Researcher: The target is a DUF4258 domain-containing protein from Nitrospirota, possibly just one domain of it. The binder is a nanobody, numbered sequentially rather than by an antibody scheme.

Target: MEIDAIRTSISKGNFFVTDHALTEGFKDGISVADILHVIQTRKIIDQYPDRKWYLIYGHSADTTPVHVVVDFSAGRSVDIVTTYVPQQDQWIKSQIRKKESARQQGLS

Starting nanobody: EVQLVESGGGVVQPGGSLRLSCVASRITSTLRFMAWYRQTPGNQRDWLATIFSGGYAYYADSVKGRFTVSRDNAKNTVYLQMNSLRPEDTALYYCRDELRDYWGQGTLVTVSS

The two are predicted to dock like this:
């Protein structure tokens, strides 16, 4: 549901890539084209419910895993909050936080 | 081994100000995605503010205009400046590294006359 509304806003040009998201993406080799492709083709894997931020997982053109965080609190436009390459020491399959998984298993 | 240590909490009158600090130690890379939360007894932690490595900040509606998050990269420190404090701001305040999922132990802020 939310992902369809987010994609609609992107398709209508109702989105904004913040300067810091561009800077963070550049540090990790993530282009604006990568960001938009991930949003248009991938599913939400997590959310920050008290701020209506959504985490979307996909890949860059060169198959590098990518996280995109979007803010859809306005409901008509999408702000690209940040993007980064998820680190293997923090994530299982780039989708599940290792500390959260360990805590659920009683290992932390 | 990352440690986050909050400080600067205390007792303050309504309308007063406090500045909280979150010092990161034993880090191996840049603090890219840091946040402040608070918690009252019996409730989940509430997100207050986020700051990214470039200094860009986002705020919860409940604190927007009253709280300011900032950072000093040379000191590996994130700050929360709290102005116009209200009794409902009384809580245990935590910083979090959102990417590494590390939390500090918290610093207590009490707003009372």
């Amino acid at each position: 549901m939310e992902i369809d509304a987010i994609r609609t806003s992107i398709s209508k040009g109702n989105f904004f890539v913040t300067d810091h998201a561009l800077t963070e993406g550049f540090k990790d080799g993530i282009s604006v084209a990568d960001i938009l492709h991930v949003i248009q083709t991938r599913k939400i894997i997590d959310q920050y419910p008290d701020r209506k931020w959504y985490l979307i997982y996909g890949h860059s053109a060169d198959t590098t895993p990518v996280h995109v965080v979007v803010d859809f609190s306005a409901g008509r436009s999408v702000d690209i909050v940040t993007t980064y390459v998820p680190q293997q020491d923090q994530w299982i399959k780039s989708q599940i936080r290792k500390k959260e998984s360990a805590r659920q298993q009683g290992l932390s | 081994e990352v440690q986050l240590v909050e400080s600067g909490g205390g007792v303050v009158q309504p309308g007063g100000s406090l500045r909280l600090s979150c010092v990161a130690s034993r880090i191996t890379s840049t603090l890219r995605f840091m946040a402040w939360y608070r918690q009252t007894p019996g409730n989940q932690r509430d997100w207050l503010a986020t700051i990214f490595s470039g200094g860009y900040a986002y705020y919860a509606d409940s604190v927007k205009g009253r709280f300011t998050v900032s950072r000093d990269n040379a000191k590996n420190t994130v700050y929360l400046q709290m102005n116009s404090l209200r009794p409902e701001d009384t809580a245990l305040y935590y910083c979090r590294d959102e990417l590494r999922d590390y939390w500090g132990q918290g610093t207590l802020v009490t707003v009372s006359s």

Where does it sit?

Modeller: On target strands carrying Trp53, Val81 and Tyr84, bordered by helical His20 and Glu24 and loop residues such as Arg51 and Arg97. Every structure and every effect on binding here is a computational prediction, not a measurement.

Researcher: Each round mutates the reference, the best design so far. The binder's Phe52, in CDR2, rests against the target's His20, Trp53, Val81 and Thr82. Is F52Y a help, a hindrance or neither?

Modeller: A predicted hindrance, so Phe52 stays. The variant has no reliable pose. Tyrosine only adds a hydroxyl, so this largely nonpolar patch may lack room or a partner for it.

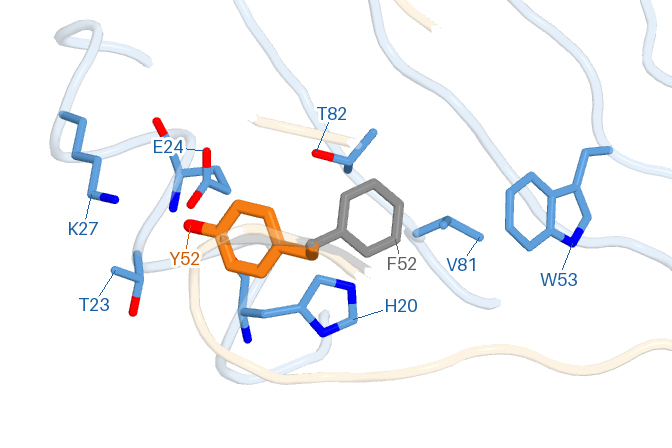
F52Y laid onto the earlier pose near the target's His20, Trp53 and Val81, with old side chains gray, new ones orange and target residues blue throughout the close-ups. In every panel, a dashed line is a polar contact in that particular model; the discussion ignores those that don't recur across predictions.

Researcher: The binder's Asp101, in CDR3, packs against the target's Lys99 and hydrogen-bonds to it through backbone, near the like-charged target Glu100. Does D101E improve or worsen binding?

Modeller: It worsens predicted binding and is dropped. Again no dependable pose emerges. The charge is unchanged, so the extra length may be the problem.

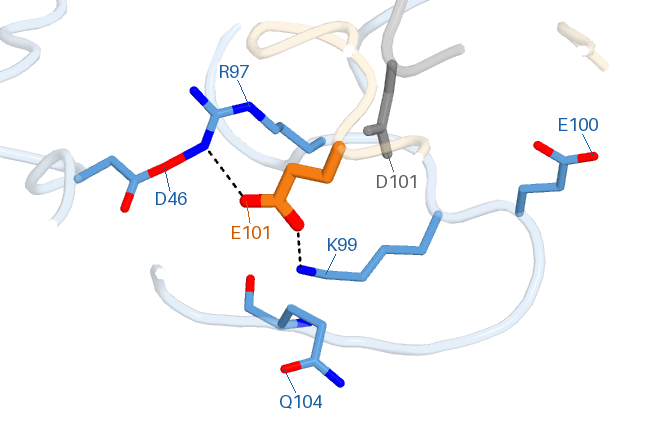
D101E with the target's Arg97, Lys99 and Glu100.

Researcher: In CDR1, the binder's Arg32 forms salt bridges with the target's Glu24 and Asp28 and hydrogen-bonds to the Glu24 backbone. Does binding drop with R32Q?

Modeller: No, it holds steady in the prediction, and the reference stands. Glutamine merely grazes the target's Gln87, while the binder's Thr50 gains a hydrogen bond to target Arg51. Perhaps those salt bridges are worth little, as exposed ones often are.

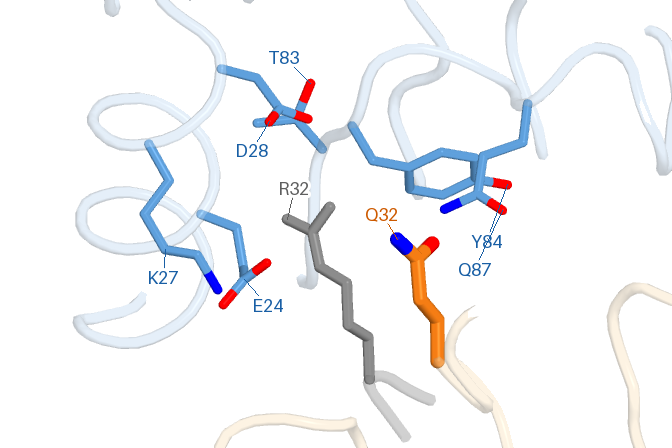
R32Q with the target's Glu24, Asp28 and Gln87.

Researcher: Next door, the binder's Phe33 leans on the target's Trp53. Is F33M likely to make the binder stickier?

Modeller: Yes, it is predicted to be stickier and becomes the reference. Methionine reaches the target's Tyr48 as well as Trp53, probably because a flexible chain fits between them better than a rigid ring. The binder's Thr28 and Ser29 also gain hydrogen bonds to target Asp89.

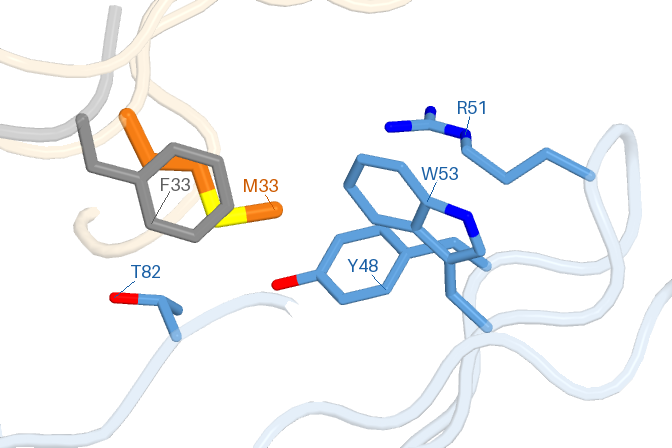
F33M with the target's Tyr48 and Trp53.

Researcher: The binder's Leu99, in CDR3, sits against the target's Tyr84, with a backbone hydrogen bond to target Arg97. Which way does affinity move with L99K?

Modeller: Downward, as modelled, so leucine stays. The nanobody adopts a different pose, with the lysine against the target's Phe16. A long, charged chain presumably fits leucine's place poorly.

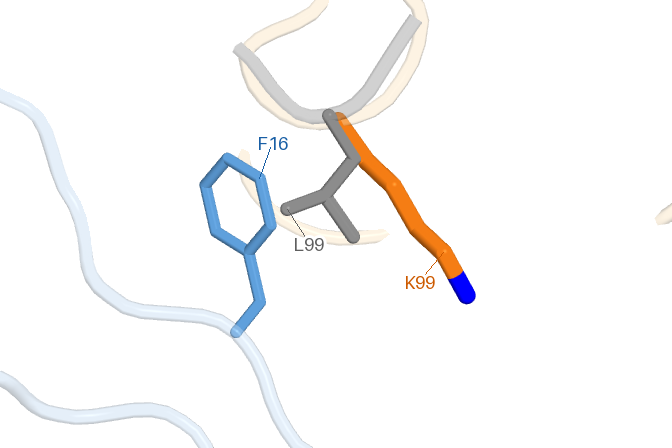
L99K with the target's Phe16, the old binder laid onto the new pose.

Researcher: The binder's Asp101 still has its backbone hydrogen bond to the target's Lys99. What is your verdict on D101Q?

Modeller: A hindrance by prediction, and it is not kept. Glutamine hydrogen-bonds to the target's Asp46 instead, and the binder's Glu98 loses a backbone bond to target Tyr48. Charged or neutral, a longer side chain fares worse here, suggesting that aspartate's shortness matters.

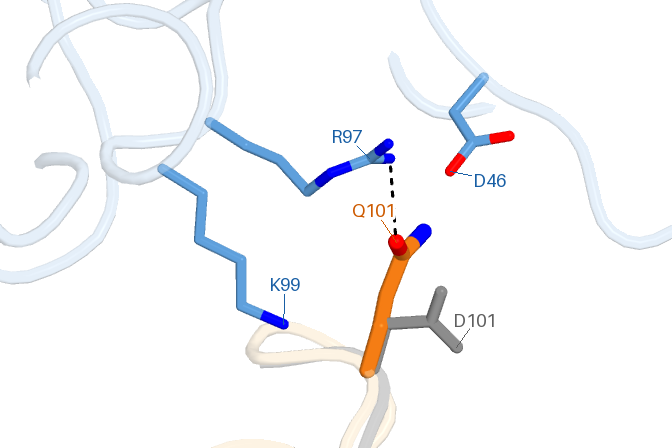
D101Q with the target's Asp46, Arg97 and Lys99.

Researcher: In CDR2, the binder's Tyr58 lies against the target's Trp53 and Val81. Is binding better or worse with Y58R?

Modeller: Better, as computed, and this is the new reference. Arginine gives up Val81 but still packs on Trp53, and adds salt bridges to the target's Asp71 and Asp79. It likely suits a spot where an aromatic ring adjoins acidic residues.

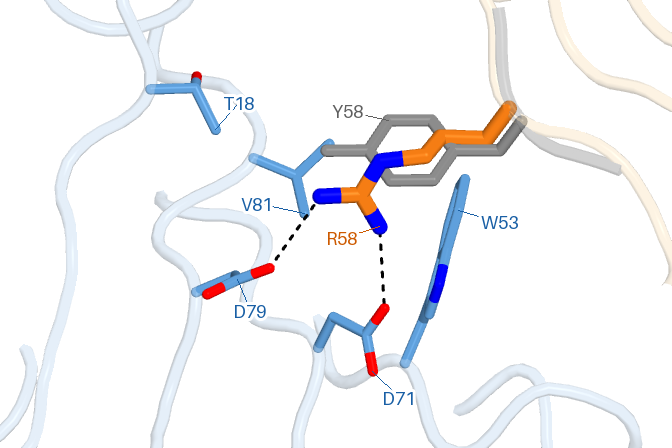
Y58R with the target's Trp53, Asp71, Asp79 and Val81.

Researcher: The binder's Glu98, in CDR3, pairs with the target's Arg51, packs on target Tyr48 and has a backbone bond to target Arg97. Does E98D reduce binding?

Modeller: No, predicted binding is about the same, so Glu98 remains. Aspartate keeps those contacts and adds a backbone bond to Tyr48. Either acid apparently reaches Arg51.

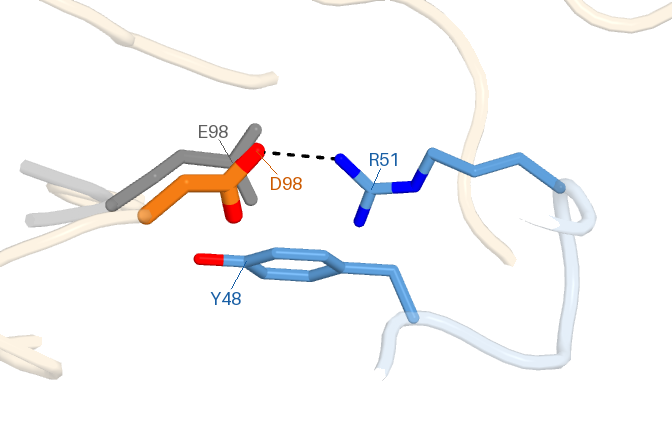
E98D with the target's Tyr48 and Arg51.

Researcher: The binder's Ser29, in CDR1, now hydrogen-bonds to the target's Gln87, Asp89 and Gln90. Would S29F make it stickier?

Modeller: No, the model expects it to be less sticky, and serine stays. Phenylalanine finds no lasting contact, and the binder's Thr28 loses its bond to Asp89. A bulky ring with no hydroxyl seems ill suited to this polar loop.

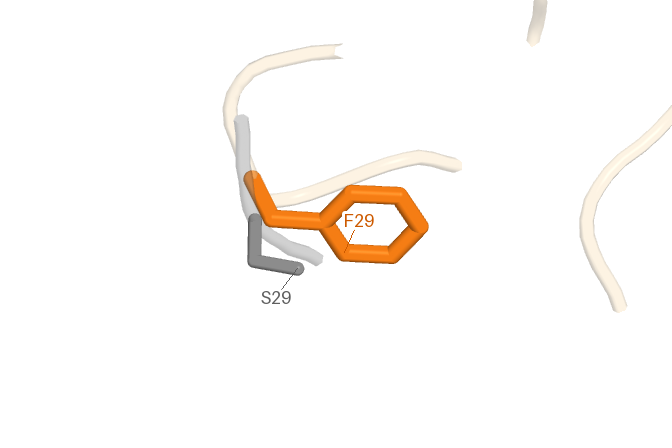
S29F, with the old binder laid onto the new pose and no target residue close enough to draw.

Researcher: Back to the binder's Glu98, with its salt bridge to the target's Arg51 and its contacts with Tyr48 and Arg97. Where does E98Y take affinity?

Modeller: Downward in the prediction, so it is discarded. Tyrosine packs against the target's Tyr48, Arg51 and Trp53, but the salt bridge goes, as does the hydrogen bond from the binder's framework Tyr37 to Arg51. Since aspartate is tolerated, the negative charge probably matters more than added packing.

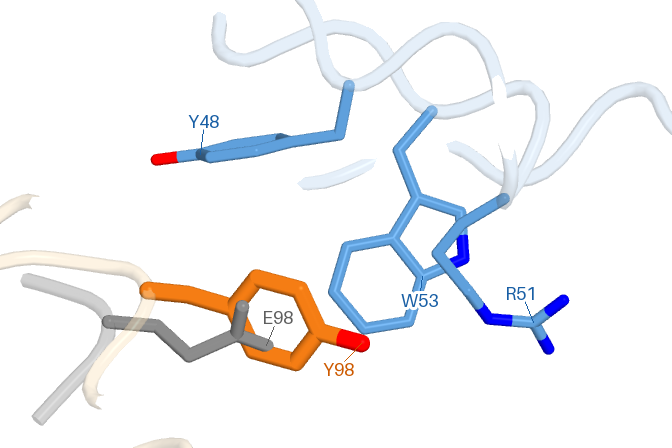
E98Y with the target's Tyr48, Arg51 and Trp53.

Researcher: The binder's Arg100, in CDR3, rests on the target's Gln90. Does R100Q help, hinder or do neither?

Modeller: It is predicted to help, and the reference takes it on. Glutamine still rests on Gln90, while the binder's Thr28 and Ser29 lose their bonds to target Asp89, so the contacts don't explain the gain. Removing a positive charge near the target's Arg97 might contribute.

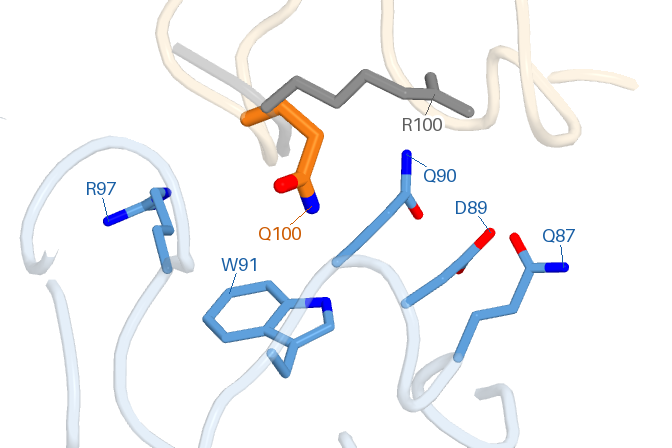
R100Q with the target's Asp89, Gln90 and Arg97.

Researcher: The binder's Leu99 still touches the target's Tyr84 and bonds through backbone to Arg97. Does L99F improve or worsen binding?

Modeller: It greatly worsens predicted binding, so leucine is retained. Phenylalanine keeps both contacts and also reaches the target's Gln90 and Trp91. Contacts alone don't account for the fall, though the ring may crowd the space.

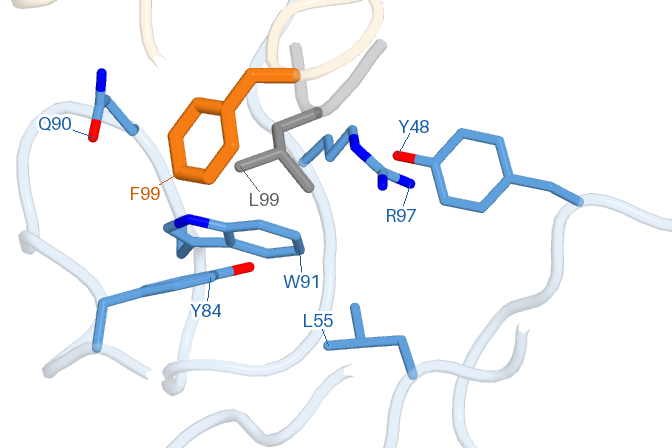
L99F with the target's Tyr84, Gln90, Trp91 and Arg97.

Researcher: In CDR2, the binder's Gly54 just brushes the target's His20, and binder Tyr56 packs on target Thr18 and His20. With G54S and Y56F together, does binding drop?

Modeller: No, it climbs in the prediction, and both join the reference. Ser54 packs against His20 and hydrogen-bonds to it, while Phe56 keeps the tyrosine's contacts and adds the target's Val81. Either could be responsible, as neither is tried alone.

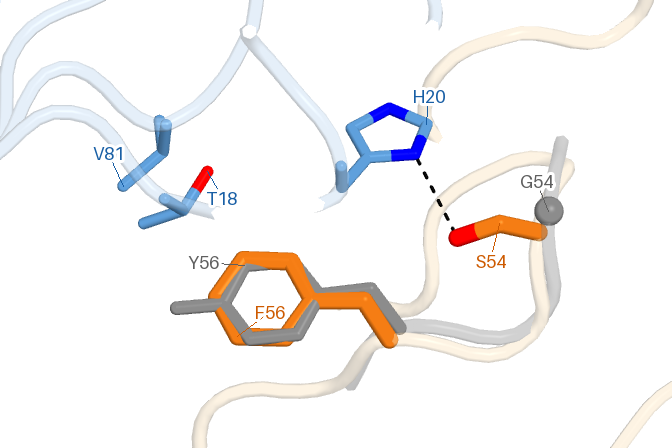
G54S and Y56F with the target's Thr18, His20 and Val81.

Researcher: With the binder's Leu99 still against the target's Tyr84 and backbone-bonded to Arg97, is L99W likely to be stickier?

Modeller: No, it is modelled as far less sticky and is set aside. Tryptophan touches Tyr84 but loses the Arg97 bond, and the binder's Met33 loses contact with target Val69. Taken with lysine and phenylalanine, this suggests a space that suits a compact aliphatic residue.

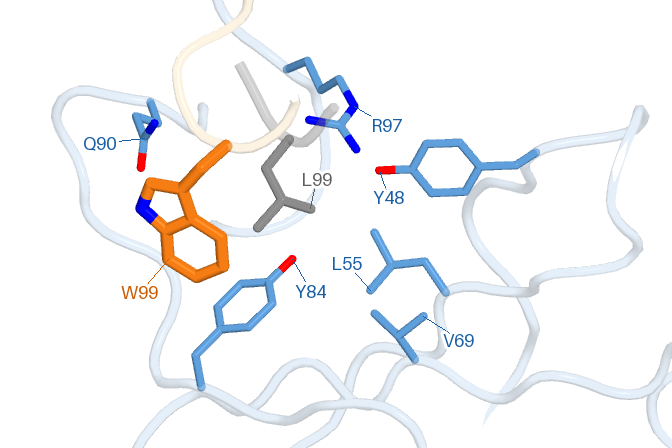
L99W with the target's Val69, Tyr84 and Arg97.

Researcher: The binder's Phe52 contacts the target's His20, Trp53, Val81 and Thr82, and binder Tyr102, in CDR3, packs on target Lys99. Which direction does affinity move with F52L plus Y102E?

Modeller: Predicted affinity goes down, and neither is carried forward. Glu102 gains a salt bridge to Lys99, but Leu52 holds only His20 and Val81, and the binder's Phe56 loses its packing. A loosened CDR2 is a plausible cause, though the mutations can't be separated.

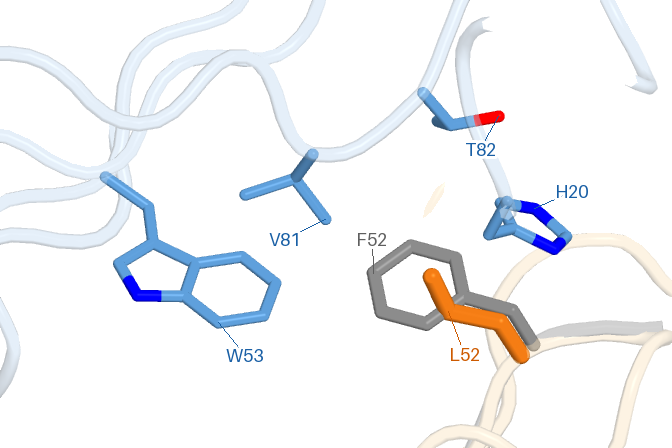
F52L with the target's His20, Trp53, Val81 and Thr82.

Researcher: The binder's Arg32 now pairs with the target's Glu24 and packs on target Tyr84, while binder Ala57, in CDR2, has no stable contact. Your verdict on R32Q with A57K?

Modeller: A computed hindrance, so the reference is unchanged. Gln32 only skims Glu24, and Lys57 finds no steady partner. R32Q alone looks neutral in the starting design, so either arginine matters more now or the lysine carries a cost.

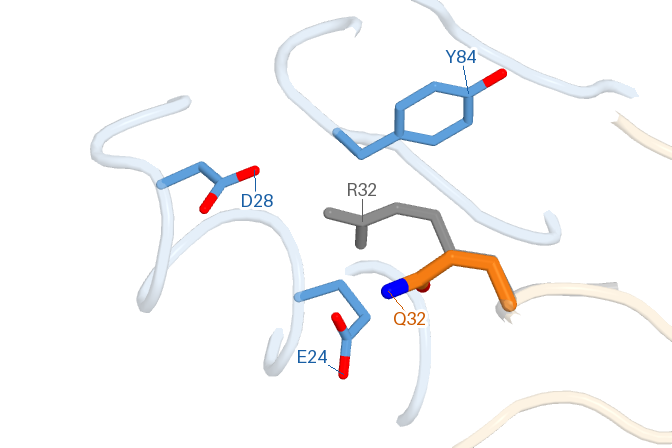
R32Q with the target's Glu24, Asp28 and Tyr84.

Researcher: Which design is best overall?

Modeller: The one carrying F33M, G54S, Y56F, Y58R and R100Q. It has a confidently modelled interface and is predicted to bind far better than the start.

Final nanobody: EVQLVESGGGVVQPGGSLRLSCVASRITSTLRMMAWYRQTPGNQRDWLATIFSSGFARYADSVKGRFTVSRDNAKNTVYLQMNSLRPEDTALYYCRDELQDYWGQGTLVTVSS

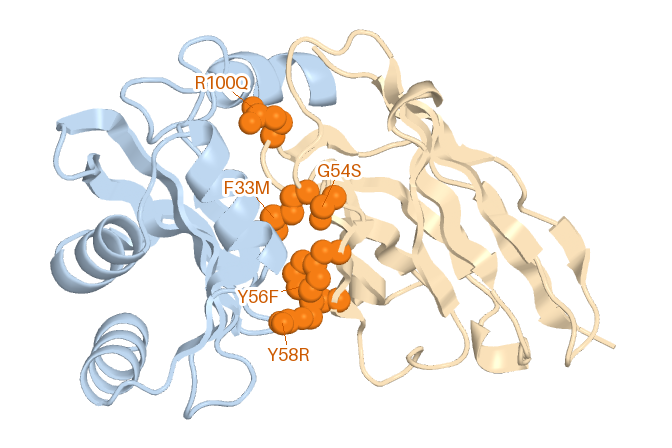
The whole final complex, with the target pale blue, the binder pale orange and side chains that differ from the start as orange spheres.

Researcher: So what does this target want from a binder?

Modeller: The predictions favor well-fitted nonpolar side chains over the target's Tyr48, Trp53, Val81 and Tyr84: flexible Met33, aromatic Phe52 and compact Leu99 on the binder. Around the target's His20, they favor the binder's Ser54 and Phe56 as a pair.

They also favor matched charges, with binder Arg58 facing target Asp71 and Asp79, and an acid at binder position 98 facing target Arg51. Elsewhere on the binder, they prefer neutral Gln100, short Asp101 and small, polar Ser29, while the case for Arg32 is uncertain.

They argue against tyrosine at binder position 52, aromatic rings at 29, 98 or 99, lysine at 99 and longer chains at 101. Touching more of this target does not by itself improve predicted binding.